# Fitting an antibody Fv to a mixed surface on a bacterial toxin

This site on a bacterial toxin poses a mixed chemical problem. Greasy side chains lie among charged loops and exposed backbone, so a binder has to cover nonpolar surface without leaving polar groups stranded. All structures and outcomes here come from a prediction model, and real binding may differ.

Target sequence: MRVVKETFGFDWDEGNREKPRSHGLTPEETEEAFFDENKVAFADWKHSAKEQRITLLGKTKKGRLLNITYMIRAKKIRIITARPINRKEVALYEKAA

Starting antibody Fv: VH: EVQLLESGGGLVQPGGSLRLSCAASGFTIRDSVMSWVRQAPGKGLEWVSAIQAKSGKTYYADSVKGRFTISRDNSKNTLYLQMNSLRAEDTAVYYCAKRYLPIYYWGQGTLVTVSS VL: DIQMTQSPSSLSASVGDRVTITCRASQSDVAILNWYQQKPGKAPKLLIYAFSQLQSGVPSRFSGSGSGTDFTLTISSLQPEDFATYYCQQDYTNYYMTFGQGTKVEIK

Predicted complex (target, then binder):
């Protein structure tokens, strides 16, 4: 049970559980970025008229910066992709922090 | 079940002070981003202040900065808003809100009237 | 600091009309956008969360959409009970919430 009660939780199934692992990330590490008080989020308008995807730049407990694309489904966070941040995105994260 | 109950509103003269309380149940207040939002009679909703979950860092709207202080008492599971140097334009219903992504839970509000 | 600008500030419409209300963010980094309905003397009621998701118990005539910094609440066929003020609300940077100034909908 998580100590921080800020969300209705995360929606993991066989369709997305492996996405973080293609970049050496566990589901737990990926979730940590959502609790970064300095995270930056913005809508990703390229992909959906019906369900908006959101891009998150956030830091794990160990300080690793991630780019995560997610959506909200039935009030839960469904992670679509997760990867390490790139150089261009570092500036976006640091400017907002 | 998440419940938020605001109290401490009332009639106060300009320049006076009030402390609002928001008693929380169904969750631990320290684990949540908590906010105060107000609405003056016949006007729109205005964010007033927030306190972060982990760090406890506080934020204020420019209209109240320096006069209002948000705080919490984790042992009583209660959020506070200390309002000093009150002005007529501070007259409003004050709501306590709990962030619970992607939505917020709201209290029922407490009325503050600043009038001579 | 993200500012949310709603338009129109008020409107009058007949039962059955299609009503659209727009909300514009001053910056493109809106994380979550919600829509509320508020009737006099009551706390705001959530209609739409996370841009376009319909809250449980809300009639399907309500819908939300957006593009860039522009967001729209649509009531496809206005009903008498929809007389209310509507607010957009954004959730930016984990600690601010910002509201549009509201749109008062009056039934002719």
């Amino acid at each position: 049970m998580r100590v921080v009660k800020e969300t209705f939780g995360f929606d993991w199934d066989e369709g997305n559980r492996e996405k973080p692992r293609s970049h050496g990330l566990t589901p737990e590490e990926t979730e940590e970025a959502f609790f970064d008080e300095n995270k930056v989020a913005f809508a990703d308008w390229k992909h959906s008229a019906k369900e908006q995807r959101i891009t998150l730049l956030g830091k794990t407990k160990k300080g690793r910066l991630l780019n995560i694309t997610y959506m909200i489904r039935a009030k839960k966070i469904r992670i679509i992709t997760a990867r390490p941040i790139n150089r261009k995105e570092v500036a976006l994260y640091e400017k907002a922090a | 079940e998440v419940q938020l109950l605001e109290s401490g509103g009332g009639l106060v003269q300009p320049g006076g002070s009030l402390r609002l309380s928001c008693a929380a149940s169904g969750f631990t207040i320290r684990d949540s981003v908590m906010s105060w939002v107000r609405q003056a009679p016949g006007k729109g909703l205005e964010w007033v202040s927030a306190i972060q979950a982990k760090s406890g860092k506080t934020y204020y709207a420019d209209s109240v900065k320096g006069r209002f202080t948000i705080s919490r008492d984790n042992s009583k599971n209660t959020l506070y808003l200390q309002m000093n140097s009150l002005r007529a334009e501070d007259t409003a219903v004050y709501y306590c809100a709990k962030r619970y992504l992607p939505i917020y839970y709201w209290g029922q509000g407490t009325l503050v009237t600043v009038s001579s | 600091d993200i500012q949310m600008t709603q338009s129109p500030s008020s409107l009058s419409a007949s039962v059955g009309d299609r009503v659209t209300i727009t909300c514009r963010a001053s910056q493109s980094d809106v994380a979550i956008l919600n829509w509320y309905q508020q009737k006099p003397g009551k706390a705001p009621k959530l209609l739409i969360y996370a841009f376009s998701q319909l809250q449980s118990g809300v009639p399907s005539r309500f819908s939300g959409s957006g593009s860039g910094t522009d967001f729209t609440l649509t009531i496809s066929s206005l009903q008498p009970e929809d007389f209310a003020t509507y607010y957009c609300q954004q959730d930016y940077t984990n600690y601010y919430m910002t509201f549009g100034q509201g749109t008062k909908v009056e039934i002719k």

Numbering is sequential along each chain. Each mutant is compared with the working design, meaning the best one so far.

## 1. Light-chain positions 31 and 92

The edits are light-chain alanine 31 to glycine and tyrosine 92 to isoleucine. Ala31 rests against target Ala41, while Tyr92 has no consistent contact.

The pair is predicted to be advantageous, and both edits carry forward. Gly31 only grazes target Ile54, and Ile92 finds no steady partner. However, light-chain Ile32 now meets target Ile72, and light-chain Gln53 hydrogen-bonds to the target's Ala74 backbone, while heavy-chain Asp31 leaves target Lys5. Smaller side chains may let the light chain settle differently, though neither edit can be credited alone.

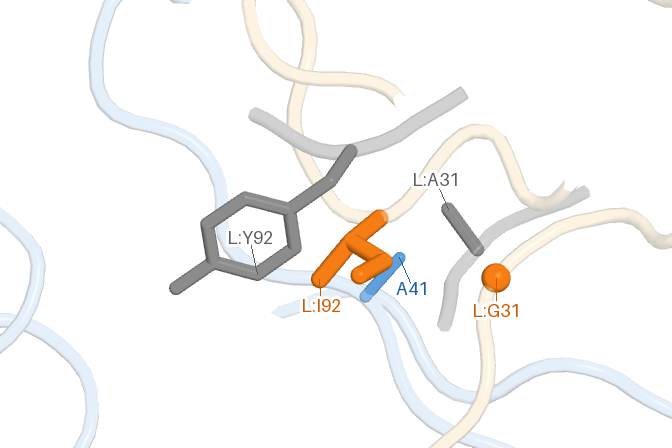
Light-chain alanine 31 to glycine and tyrosine 92 to isoleucine near target Ala41, with old side chains gray, new ones orange and target residues blue. Each close-up shows one of several predicted models, with close polar atoms joined by dashes; the text follows the consensus of the predictions, so the two can differ.

## 2. Heavy-chain position 102 and light-chain position 51

This mutant takes heavy-chain proline 102 to arginine and light-chain phenylalanine 51 to glutamate. Pro102 lies against target Phe8, Ile72 and Lys75, and Phe51 against target Gln52 and Ile54.

It is a far poorer predicted binder, with no reliable binding arrangement. Both edits put charge onto largely nonpolar contacts, so either could be responsible.

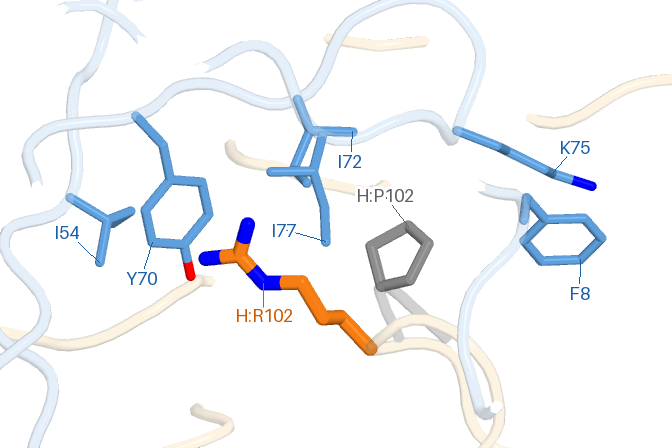
Heavy-chain proline 102 to arginine, laid onto the earlier pose beside target Phe8, Ile72 and Lys75.

## 3. Light-chain position 30

Here the edit is light-chain valine 30 to tyrosine. Val30 makes a backbone-to-backbone hydrogen bond with target Ala43.

The change is computed to be strongly unfavorable, and the model cannot place the antibody with confidence. A bulky ring may keep the two backbones from pairing.

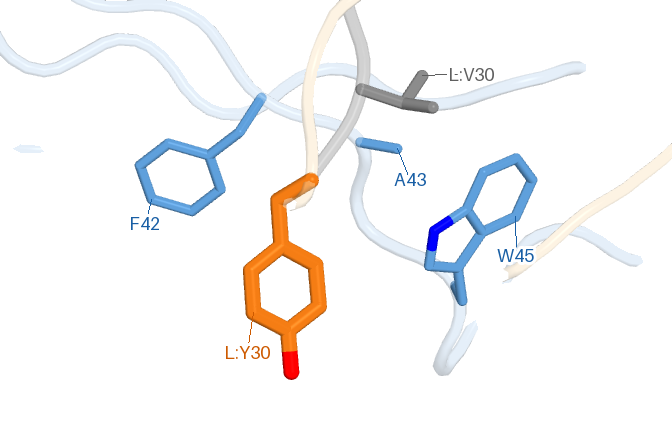
Light-chain valine 30 to tyrosine near target Phe42, Ala43 and Trp45.

## 4. Heavy-chain position 101 and light-chain position 30

The edits are heavy-chain leucine 101 to methionine and light-chain valine 30 to methionine. Leu101 pairs with the backbone of target Glu6 and touches Thr7 and Ile77, while Val30 bonds to target Ala43.

Both are predicted to be tolerated together, without gain, so the working design stands. Met101 keeps the backbone bond and trades target Ile77 for Tyr70. Met30 loses its bond and only brushes the target. Flexible methionine probably fits at position 30 more easily than a rigid ring.

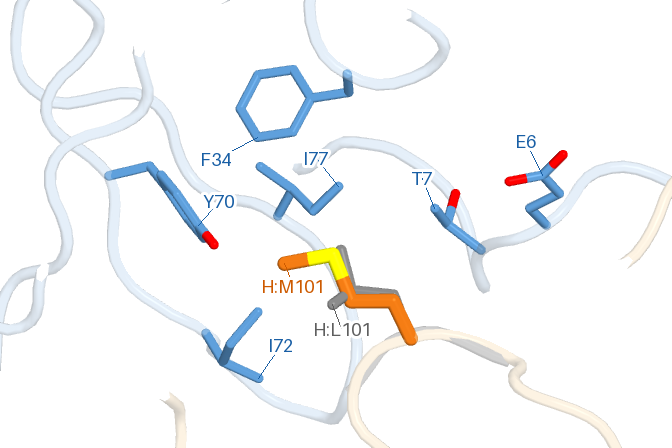
Heavy-chain leucine 101 to methionine near target Glu6, Thr7, Tyr70 and Ile77.

## 5. Heavy-chain position 55 and light-chain position 31

Heavy-chain serine 55 to glutamine is combined with light-chain glycine 31 to tyrosine. Ser55 hydrogen-bonds to target Glu37 through both backbone and side chain, and Gly31 skims target Ile54.

Predicted binding is much poorer, and no convincing complex emerges. Glutamine may overshoot Glu37, or tyrosine may lack room.

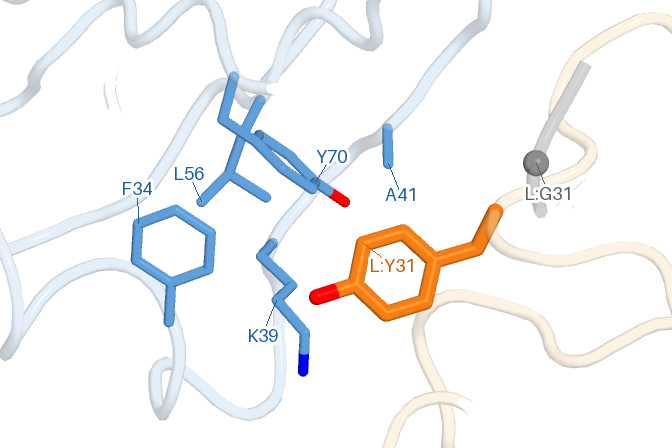
Light-chain glycine 31 to tyrosine near target Phe34, Lys39 and Ala41.

## 6. Light-chain position 49

The edit is light-chain tyrosine 49 to glutamine. This framework tyrosine leans on target Ile72 and Lys75 and hydrogen-bonds to the Lys75 backbone.

The swap is predicted to be severely damaging, leaving the docking uncertain. Glutamine can hydrogen-bond, but probably cannot replace the ring's broad face and reach.

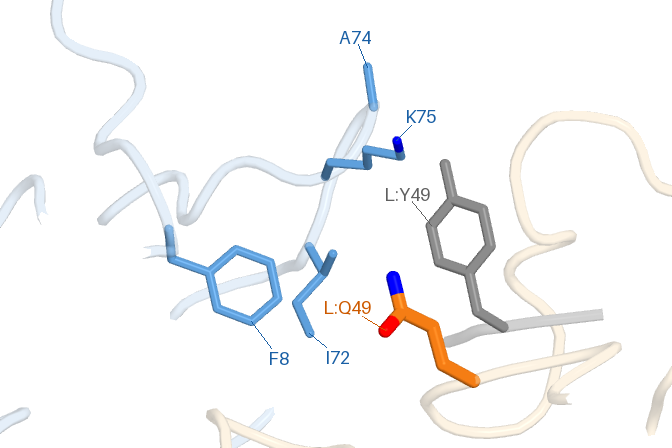
Light-chain tyrosine 49 to glutamine beside target Phe8, Ile72 and Lys75.

## 7. Heavy-chain positions 32 and 55

This mutant takes heavy-chain serine 32 to tyrosine and serine 55 to threonine. Ser32 lightly touches target Glu6, and Ser55 bonds to target Glu37.

The combination is computed to be very unfavorable, with no trustworthy pose. Added bulk beside either glutamate could be the cause.

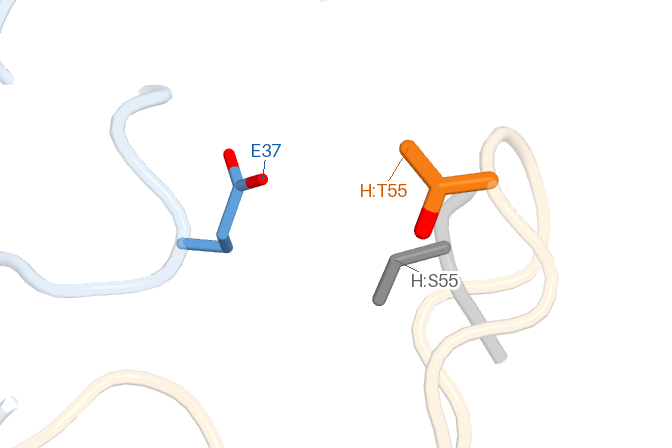
Heavy-chain serine 55 to threonine beside target Glu37.

## 8. Heavy-chain position 101 and light-chain position 55

The edits are heavy-chain leucine 101 to asparagine and light-chain glutamine 55 to glutamate. Leu101 contacts target Glu6, Thr7 and Ile77, and Gln55 hydrogen-bonds to target Lys75.

The result is a better predicted binder and becomes the working design. Asn101 keeps the Glu6 backbone bond and adds hydrogen bonds to target Thr7, although heavy-chain Tyr100 loses its own. Glu55 forms a salt bridge with target Lys75. Either the extra bonding or the charge pairing could explain the gain.

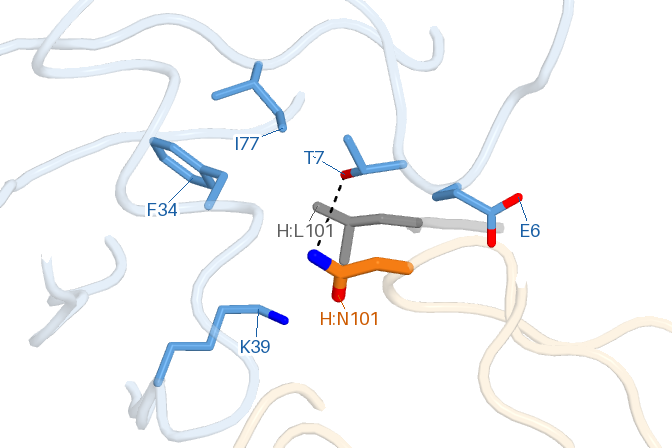
Heavy-chain leucine 101 to asparagine near target Glu6, Thr7 and Ile77.

## 9. Heavy-chain position 99 and light-chain position 49

Heavy-chain arginine 99 to tyrosine accompanies light-chain tyrosine 49 to methionine. Arg99 sits near the like charge of target Lys39. Tyr49 now covers target Phe8, Ile72 and Lys75, with its hydrogen bond intact.

These edits are predicted to be damaging and are dropped. Tyr99 rests on Lys39 without repulsion, but Met49 retains only the Phe8 contact. Losing the ring at position 49 plausibly outweighs any electrostatic relief.

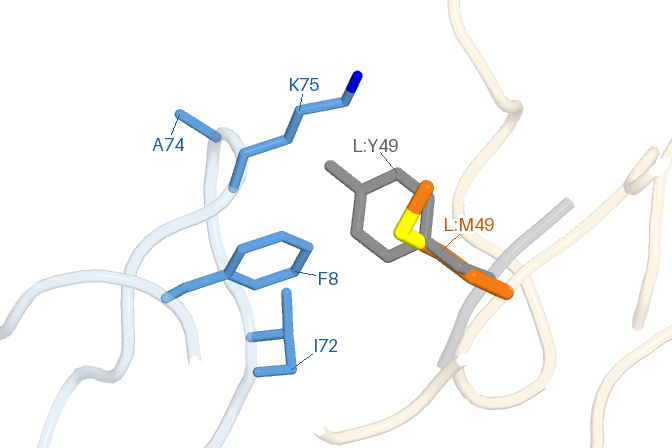
Light-chain tyrosine 49 to methionine near target Phe8, Ile72 and Lys75.

## 10. Light-chain position 94

The edit is light-chain asparagine 94 to aspartate. Asn94 touches target Glu37 and hydrogen-bonds to target Lys39.

It is computed to be favorable and joins the working design. Asp94 forms a salt bridge with Lys39, which no longer lies close to heavy-chain Arg99, and light-chain Ile92 gains contact with target Val40. The shape hardly changes, so complementary charge is the likely reason.

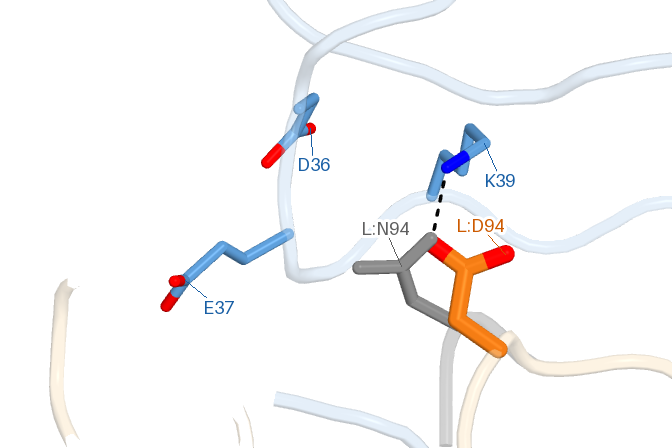
Light-chain asparagine 94 to aspartate near target Asp36, Glu37 and Lys39.

## 11. Heavy-chain position 32

This mutant takes heavy-chain serine 32 to histidine. Ser32 now hydrogen-bonds to target Glu6.

The edit is predicted to be neutral and is not kept. His32 lies against target Val4 and Glu6, while heavy-chain Asn101 loses a backbone bond with target Phe8. New packing seems to offset lost hydrogen bonding.

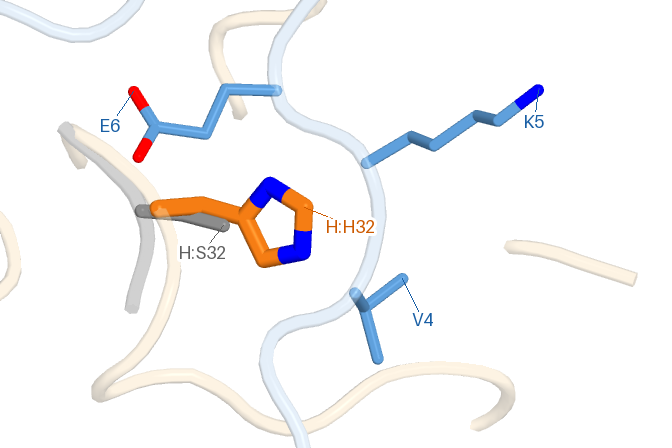
Heavy-chain serine 32 to histidine near target Val4, Lys5 and Glu6.

## 12. Heavy-chain position 102

The edit is heavy-chain proline 102 to lysine. Pro102 nestles against target Phe8 and Ile72.

A much poorer predicted binder results. The antibody shifts, Lys102 only grazes target Tyr70, and heavy-chain Asn101 loses its bonds to target Glu6 and Thr7. Proline probably both fills a nonpolar spot and braces the loop, which would also fit the arginine result.

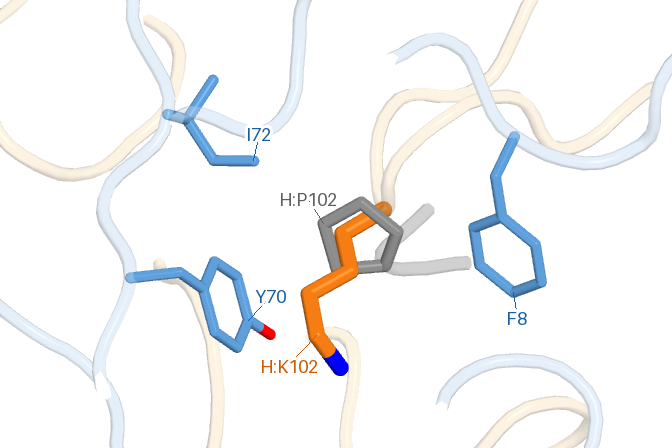
Heavy-chain proline 102 to lysine near target Phe8, Tyr70 and Ile72.

## 13. Light-chain positions 31 and 56

The edits are light-chain glycine 31 to glutamine and serine 56 to threonine. Gly31 skims target Ala41, Phe42 and Ala43, while Ser56 has no regular partner.

Together they are predicted to be highly damaging. Gln31 presses on Ala41, Thr56 stays unengaged, and both heavy-chain Asn101 and light-chain Tyr49 lose their interactions with target Phe8. Crowding at position 31 may tilt the interface, though that edit is not isolated.

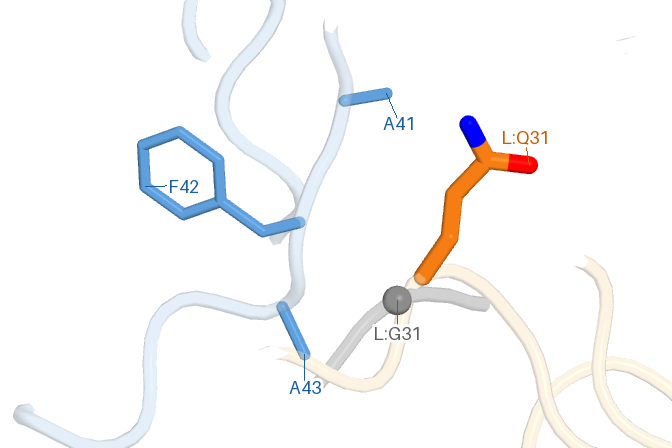
Light-chain glycine 31 to glutamine beside target Ala41, Phe42 and Ala43.

## 14. Heavy-chain position 57 and light-chain position 92

Heavy-chain lysine 57 to proline comes with light-chain isoleucine 92 to leucine. Lys57 brushes target Ala97. Ile92 now lies on target Val40 and Phe42 and pairs with the Ala41 backbone.

The mutant is computed to be strongly unfavorable. Leu92 preserves its contacts, but Pro57 has none, and heavy-chain Lys54 and Ser55 lose their hydrogen bonds to target Glu37. Proline distorting that loop is the likelier explanation.

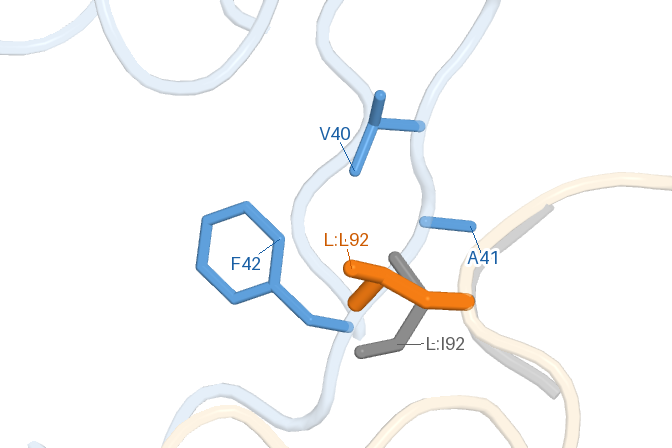
Light-chain isoleucine 92 to leucine beside target Val40, Ala41 and Phe42.

## 15. Heavy-chain position 101

Here the edit is heavy-chain asparagine 101 to threonine. Asn101 uses its backbone to bond with target Glu6, Thr7 and Phe8, and it also rests on Thr7.

Threonine is predicted to be tolerated but no better, so asparagine stays. Every contact survives, suggesting that the backbone matters more here than the side chain.

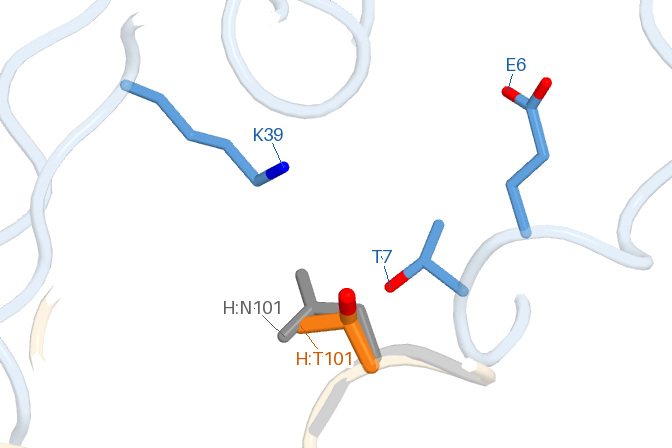
Heavy-chain asparagine 101 to threonine near target Glu6, Thr7 and Lys39.

## 16. Heavy-chain position 103

The edit is heavy-chain isoleucine 103 to threonine. Ile103 touches target Phe8.

Predicted binding is essentially unchanged, and the edit is not adopted. Thr103 loses that contact, while heavy-chain Val2 meets target Val4. Other residues may already cover Phe8 well enough.

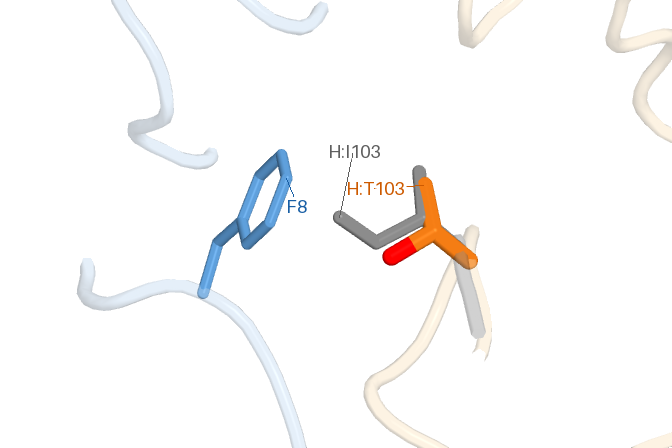
Heavy-chain isoleucine 103 to threonine beside target Phe8.

## What this target wants from a binder

The best design is mutant 10, a far better predicted binder than the start. It carries heavy-chain Asn101 and light-chain Gly31, Glu55, Ile92 and Asp94.

Final sequence: VH: EVQLLESGGGLVQPGGSLRLSCAASGFTIRDSVMSWVRQAPGKGLEWVSAIQAKSGKTYYADSVKGRFTISRDNSKNTLYLQMNSLRAEDTAVYYCAKRYNPIYYWGQGTLVTVSS VL: DIQMTQSPSSLSASVGDRVTITCRASQSDVGILNWYQQKPGKAPKLLIYAFSQLESGVPSRFSGSGSGTDFTLTISSLQPEDFATYYCQQDITDYYMTFGQGTKVEIK

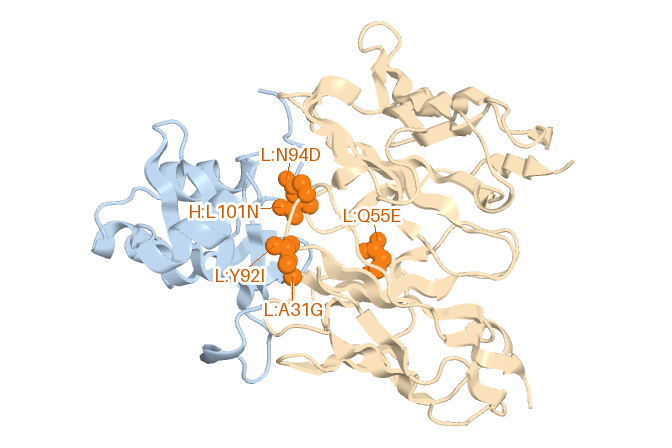
The whole final complex, with the target pale blue, the binder pale orange and side chains that differ from the start as orange spheres.

The predictions favor compact nonpolar and aromatic cover for target Phe8 and Ile72, supplied by heavy-chain Pro102 and light-chain Tyr49. They also favor acids facing the target's lysines: light-chain Asp94 at Lys39 and, less certainly, Glu55 at Lys75.

Backbone pairing supports the rest of the modelled interface. Heavy-chain position 101 follows target Glu6 through Phe8 and accepts asparagine or threonine. Light-chain Val30 and Ile92 pair with target Ala43 and Ala41, and heavy-chain Ser55 holds target Glu37.

The predictions argue against a long basic residue at heavy-chain 102, loss of the ring at light-chain 49, and tyrosine at light-chain 30. On weaker evidence from paired edits, they also disfavor bulk at light-chain 31 or heavy-chain 55, charge at light-chain 51, and proline at heavy-chain 57.